# Shaping a nanobody against a streptococcal helix-turn-helix protein

A leucine on one of the target's helices offers a greasy foothold among polar neighbours, and two loops of the starting nanobody meet on it. The target is a helix-turn-helix domain-containing protein from Streptococcus, possibly just one domain of it.

Target sequence: MNFFYEVKAKEWLSIIINDYYSQQKEKKINPDDNQALDNVKHYINDHLTTTIPQDLLAKIAMMSKTKLKNLFKFKYNMTITEYIQEQRMNLAEHLLTTTQLEIKEVANAVGYKSHSRFSSLFKKYIGVYPHELKKQTTLLSTRLPCDTCCNQTCQLQNNS

Starting nanobody: QVQLVESGGGLVQAGGSLRLSCAASGRTSSILSMGWFRQAPGKERDIVAAIVLDRPETYYADSVKGRFTISRDNAKNTVYLQMNSLKPEDTAVYYCNAFSPDESTGRTYDSWGQGTQVTVSS

Computed backbone of the complex, before any changes:
Amino acid sequence: MNFFYEVKAKEWLSIIINDYYSQQKEKKINPDDNQALDNVKHYINDHLTTTIPQDLLAKIAMMSKTKLKNLFKFKYNMTITEYIQEQRMNLAEHLLTTTQLEIKEVANAVGYKSHSRFSSLFKKYIGVYPHELKKQTTLLSTRLPCDTCCNQTCQLQNNS
Amino acid sequence: QVQLVESGGGLVQAGGSLRLSCAASGRTSSILSMGWFRQAPGKERDIVAAIVLDRPETYYADSVKGRFTISRDNAKNTVYLQMNSLKPEDTAVYYCNAFSPDESTGRTYDSWGQGTQVTVSS
């Protein structure tokens, strides 16, 4: 009981703090540049598992590569490369926990040809090597935050 | 957010066929993967089939390989499960799943439909 309310209070504080910093960052970036950064992020999301050259992203943003890299990191708190890698590893984790695809097949599905490169990145972002996670069985629905359970998502996973 | 609506479930005799549909709406452009899960009475929810959007990779559980086919219609954001040669052990509630990033945080989440019942009589 008390642990649940303490977690909820920390989540609310984190949301308020993040909203404040997000508003301050948007004030420091002109509106056209803000829209260009959003367009780049949407392009990355829509093409996540493909090759994404940074020259192309700079063209989409109508910026130099240096300006784009600096503004993207300023707005989103990570580099473009880190954003792509993290999103790919989140998809890889999903595939490893929900399917019986081989690790090589998962690496290919998220855009990596090198198994050793994929495994190193997976450890970096997920915290364990892919083979370690594959030995662990987790229900897909248990990866959501606790506040998602308050929306009855966890209850749907227990339908019998 | 992403909302999922399943349809196409029902009662069918063994050996028959059904086609399930899952229509996605809302913020669908960033969906990374979609799939079908099922839960039989007294059992855990298990994966049936999955696709990674914009990739050729597909997954089928061993129990359904050769009988079930997952496909998609990106123009309508709809995923289908064609179920052929149905057996009584395929009886379950079938759930559609979508795996997406949260645009505001970049963290990923699952979306689930409410499920559609499939019953295969002998």

The structures here are computed, so every effect on binding is a prediction, not a measurement. Numbering runs sequentially along each chain and follows no antibody scheme. The target leucine is Leu91, touched by the binder's Leu32 in CDR1 and Phe99 in CDR3. Each candidate makes one replacement in the working design, the best binder so far, and is compared with it.

## Asp54Gly

Binder Asp54, in CDR2, only grazes target Asp46 and Thr49. What does removing its side chain do?

Prediction: The replacement is predicted to be advantageous and is kept. The binder shifts, with Gly54 just brushing Thr49. Glycine may ease crowding or remove repulsion from Asp46.

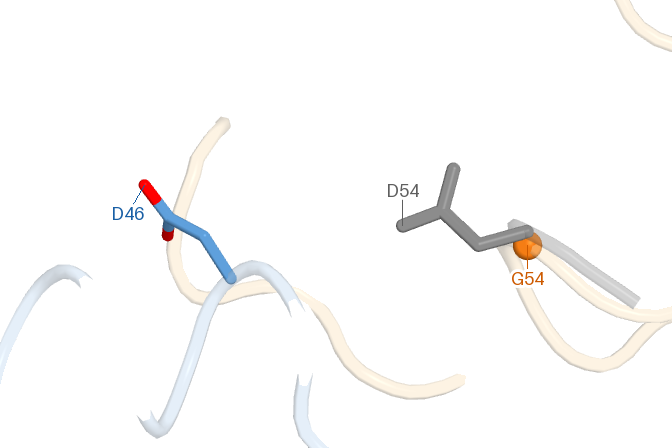
Asp54Gly beside target Asp46, with the old side chain in gray, the new residue in orange and the target in blue. Only one of the repeated predictions is pictured each time, with dashes for its possible hydrogen bonds; the text follows the consensus of the predictions, so the two can differ.

## Arg55Gly

Binder Arg55 lies against target Thr49 and hydrogen-bonds to the backbones of Thr49 and Asn108. How does glycine compare?

Prediction: Predicted affinity is much higher, and Gly55 joins the working design. It hardly meets Thr49, but in the shifted pose binder Gly54 bonds to that residue backbone to backbone. Binder Val52 moves from target Leu95 to Leu91, and binder Leu32 reaches Asn45, while CDR3 loses hydrogen bonds to Lys41 and Gln87. The smaller, more flexible loop probably settles closer to the target.

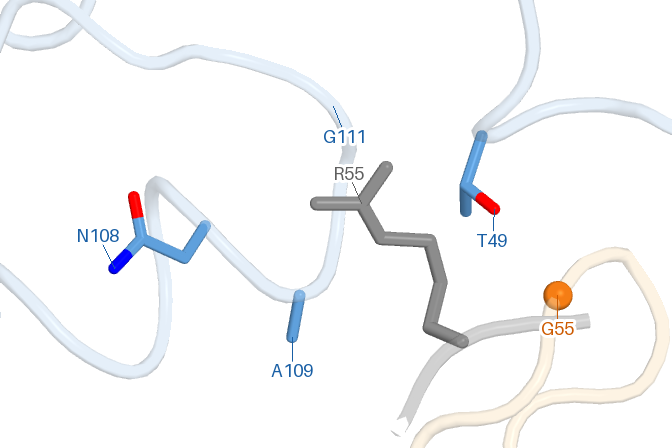
Arg55Gly with target Thr49, Asn108 and Ala109.

## Glu57Phe

Binder Glu57, also in CDR2, rests on target Ala109. What happens with an aromatic ring here?

Prediction: This candidate comes out ahead in the prediction and becomes the working design. Phe57 keeps Ala109 and adds target Leu101, a nonpolar patch that plausibly suits a ring better than a charge.

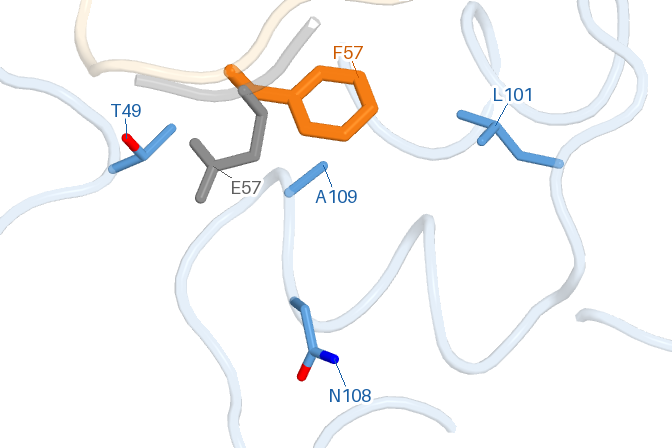
Glu57Phe with target Leu101 and Ala109.

## Leu32Ile

Binder Leu32 nestles among target Asn45, Leu48, Gln87 and Leu91. Does changing to its isomer matter?

Prediction: Predicted affinity is lower, so leucine stays. Ile32 misses Gln87, and binder Gly54 loses a backbone bond that the working design makes to Leu48. Branching nearer the backbone may fit less well.

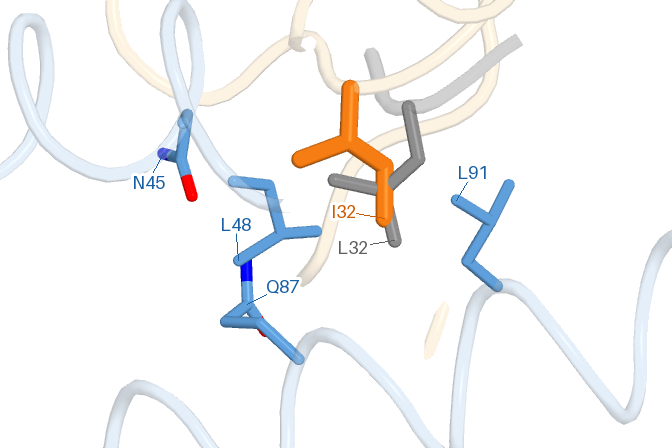
Leu32Ile among target Asn45, Leu48, Gln87 and Leu91.

## Gly55Arg

Binder Gly55 skims target Thr49. What if arginine returns, now alongside Phe57?

Prediction: The candidate is far less likely to bind, by the model, and is dropped. Arg55 contacts Thr49 and hydrogen-bonds to it, but binder Gly54 loses its backbone pairing with Leu48 and Thr49. That pairing appears to be worth more than arginine's contacts.

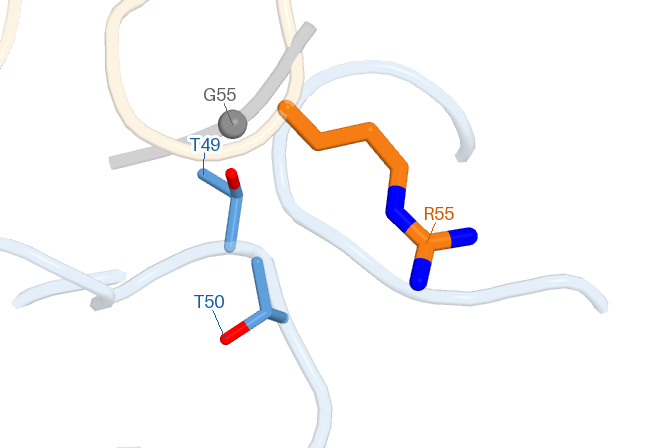
Gly55Arg with target Thr49 and Thr50.

## Thr108Trp

In CDR3, binder Thr108 leans on target Asn90. How does a much larger side chain fare?

Prediction: It comes out behind in the prediction, and threonine remains. Trp108 touches target Glu93 instead of Asn90, perhaps because the ring cannot fit where threonine sits.

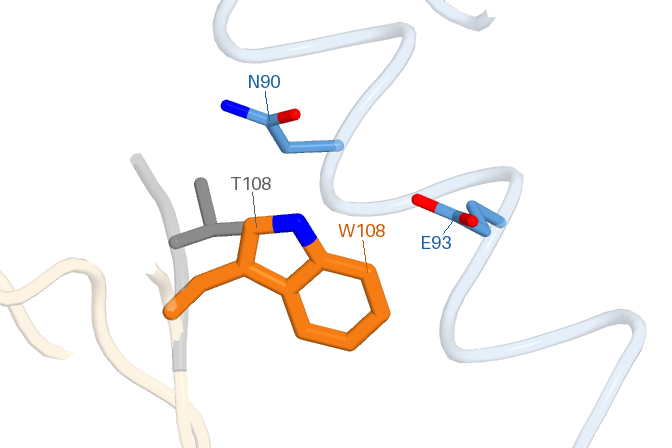
Thr108Trp with target Asn90 and Glu93.

## Tyr59Ile

Binder Tyr59, in CDR2, lies across target Thr99 and Leu101 and hydrogen-bonds to the Gln100 backbone. What does isoleucine do here?

Prediction: The replacement is predicted to be severely damaging and is discarded. Ile59 still touches Thr99 and Leu101 but cannot bond to Gln100, and binder Gly54 loses its bond to Leu48. Nonpolar contact alone seems insufficient.

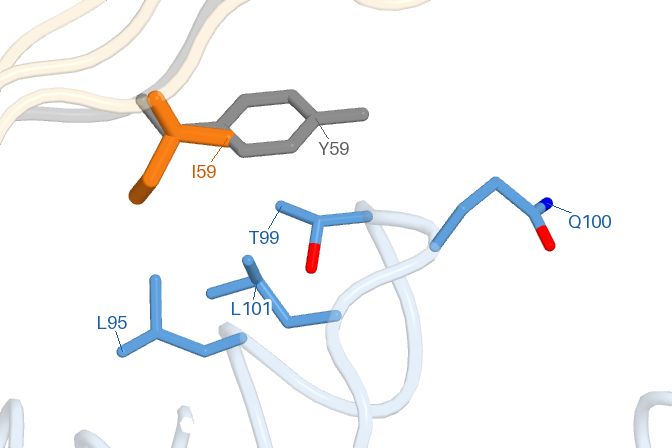
Tyr59Ile with target Thr99, Gln100 and Leu101.

## Tyr59Glu

How does glutamate fare in place of binder Tyr59, against the same target loop from Thr99 to Leu101?

Prediction: Predicted affinity is much lower, so tyrosine stays. Glu59 retains only Leu101, and the binder's framework Ile47 parts from target Thr98 and Thr99. A carboxylate probably replaces neither the ring's surface nor its hydrogen-donating hydroxyl.

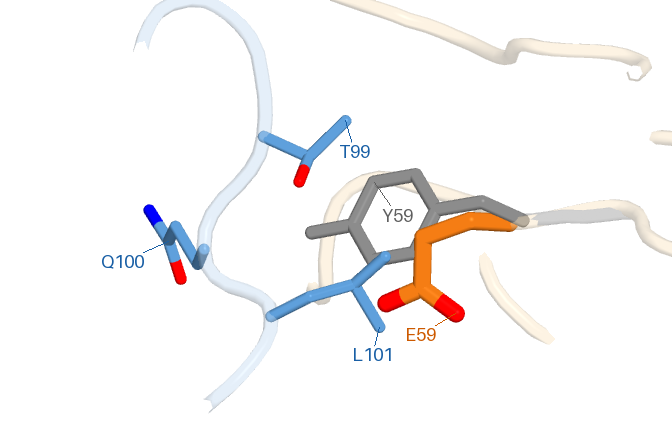
Tyr59Glu with target Thr99, Gln100 and Leu101.

## Leu32Gly

Binder Leu32 occupies the space between target Asn45, Leu48, Gln87 and Leu91. What follows if it becomes glycine?

Prediction: The candidate falls far behind in the prediction and is set aside. The model cannot place it reliably, so there are no contacts to read. Losing a hydrophobic anchor is a plausible cause.

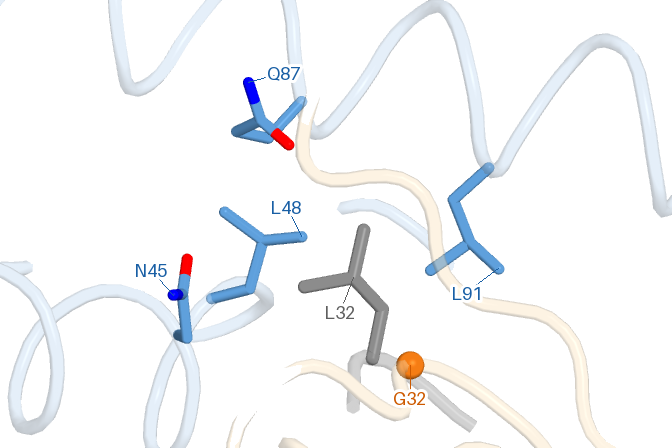
Leu32Gly with target Asn45, Leu48, Gln87 and Leu91.

## Ser30Asn

Binder Ser30, in CDR1, makes glancing contact with target Asn45. What does a longer polar side chain change?

Prediction: Asparagine is predicted to be tolerated, without gain, and is not adopted. It hydrogen-bonds to Asn45, which may merely replace a bond to water.

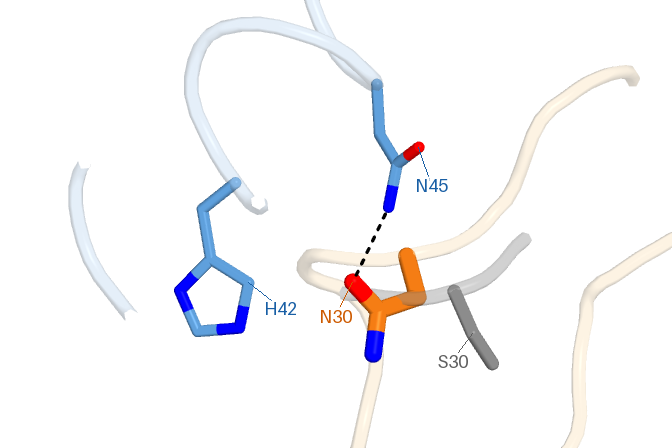
Ser30Asn with target His42 and Asn45.

## Asp110Ser

In the working design, CDR3's Asp110 scarcely reaches target His94. What if neutral serine takes its place?

Prediction: Predicted affinity is about the same, and aspartate stays. Ser110 only brushes target His94 and Gln155, suggesting that this position contributes little.

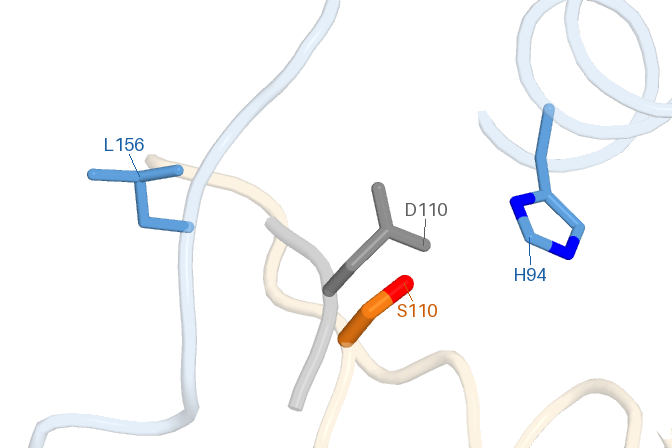
Asp110Ser with target His94 and Leu156.

## Gly54Asn

Binder Gly54 hydrogen-bonds through its backbone to target Leu48 and Thr49. How does asparagine behave here?

Prediction: By the model, this candidate is much less likely to bind, so glycine remains. Those bonds disappear, and Asn54 merely grazes target Asp46. A side chain probably disturbs the close fit between the backbones.

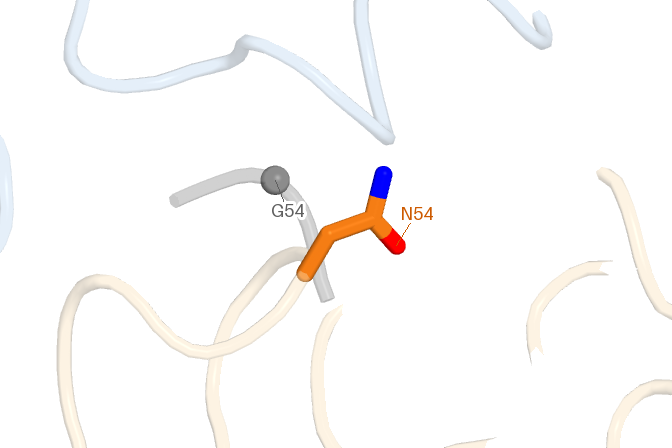
Gly54Asn, with the old binder laid onto the new pose and no target residue near enough to draw.

## Ser29Leu

Binder Ser29, in CDR1, touches target His42, and its backbone bonds to Asn45. What is the effect of leucine?

Prediction: It is predicted to be highly damaging and is not kept. No dependable pose emerges, so contacts cannot explain the result, though leucine may be too bulky.

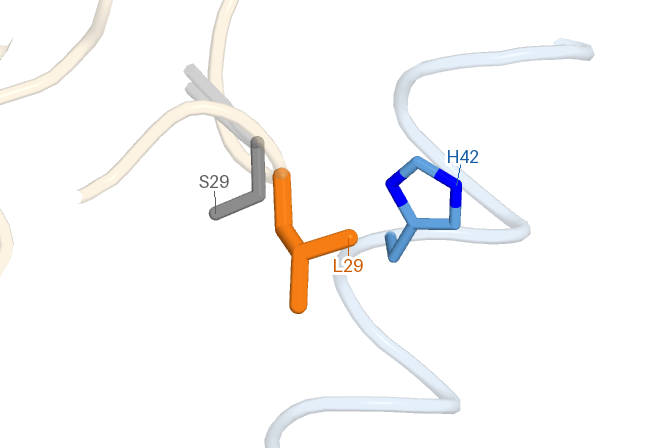
Ser29Leu beside target His42.

## Leu32Met

How does flexible methionine compare with binder Leu32 against target Asn45, Leu48, Gln87 and Leu91?

Prediction: The two come out level in the prediction, and leucine is retained. Met32 gives up Asn45 but holds the others, apparently supplying enough nonpolar reach.

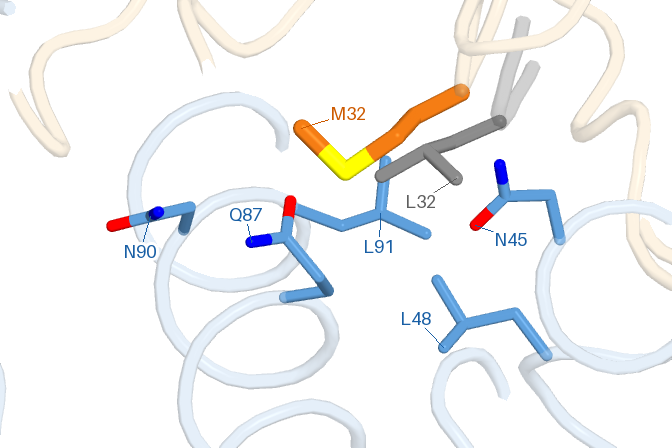
Leu32Met among target Asn45, Leu48, Gln87 and Leu91.

## Gly54Asp

Binder Gly54 pairs with the backbone of target Leu48 and Thr49. What does the original aspartate do in this remodelled loop?

Prediction: Predicted affinity is far lower, and glycine stays. Asp54 touches target Asp46, His47 and Thr49 and hydrogen-bonds to Leu48 and Thr49, but through its side chain. Despite these contacts, losing the backbone pairing and placing a negative charge beside Asp46 probably cost more.

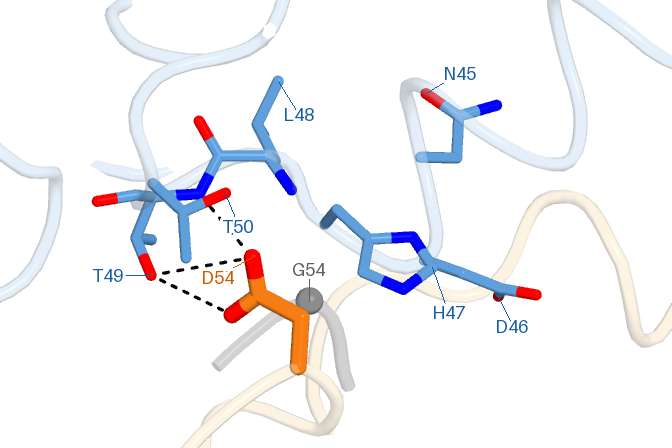
Gly54Asp with target Asp46, His47, Leu48 and Thr49.

## Leu32Arg

Binder Leu32 meets polar Asn45 and Gln87 on the target as well as Leu48 and Leu91. How does arginine fare in this mixed setting?

Prediction: It comes out far behind in the prediction and is dropped. Arg32 hydrogen-bonds to target Asn45, Tyr83 and Gln87 but leaves both leucines, and binder Ser29 loses His42. Polar bonds seem a poor substitute for hydrophobic packing here.

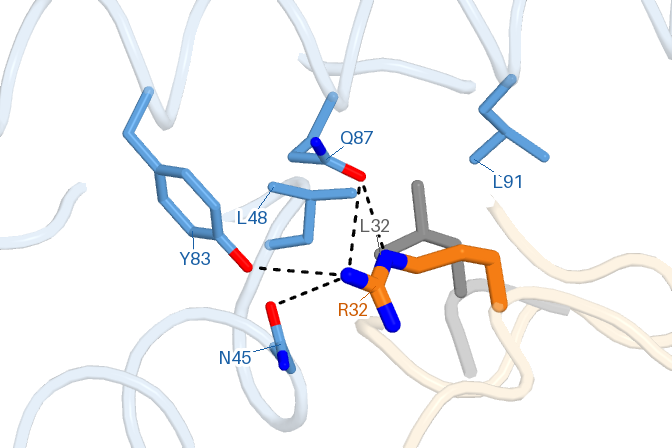
Leu32Arg with target Asn45, Leu48, Tyr83, Gln87 and Leu91.

## Tyr59Asn

Binder Tyr59 spans target Thr99 and Leu101 while bonding to Gln100. What happens with a small, neutral amide?

Prediction: The candidate is less likely to bind, by the model, and tyrosine remains. Asn59 keeps only Leu101 and is probably too short to reach Gln100. The contacts do not clearly explain why it costs less than isoleucine or glutamate.

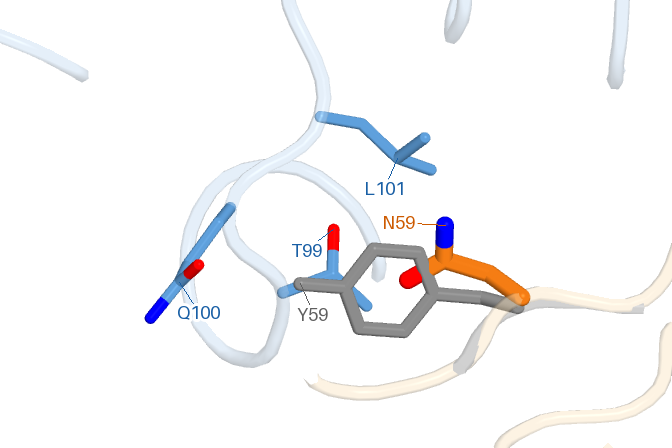
Tyr59Asn with target Thr99, Gln100 and Leu101.

## Asp54Gly/Arg55Gly/Glu57Phe

The best design overall carries Asp54Gly/Arg55Gly/Glu57Phe, all in CDR2. It comes out far ahead of the start in the prediction, with a confidently modelled interface.

Final sequence: QVQLVESGGGLVQAGGSLRLSCAASGRTSSILSMGWFRQAPGKERDIVAAIVLGGPFTYYADSVKGRFTISRDNAKNTVYLQMNSLKPEDTAVYYCNAFSPDESTGRTYDSWGQGTQVTVSS

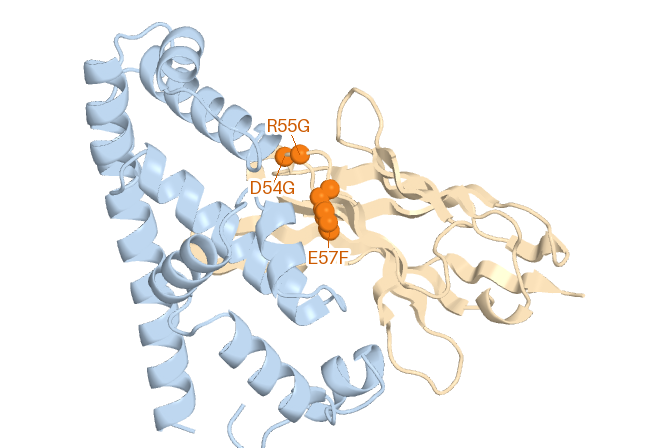
The whole complex, with the target in pale blue, the binder in pale orange and Asp54Gly/Arg55Gly/Glu57Phe as orange spheres.

What does this target want from a binder?

The predictions favor glycines at binder positions 54 and 55, which appear to let CDR2 pair with the backbone of target Leu48 and Thr49. They favor leucine or methionine at 32 against target Leu48, Gln87 and Leu91, phenylalanine at 57 over Leu101 and Ala109, and tyrosine at 59 to combine packing with a bond to Gln100. The modelled interface also includes binder Phe37 and Ile47 on target Thr98, Phe99 on Leu91, and salt bridges from binder Arg45, Lys76 and Glu103, none of which is varied here.

The predictions disfavor asparagine or aspartate at 54, arginine at 55, glycine, isoleucine or arginine at 32, and every tested substitute for Tyr59. Small Ser29 and Thr108 are preferred to the bulky residues tried. Across the site, they favor keeping backbone pairing and hydrophobic fit over trading either for side-chain hydrogen bonds.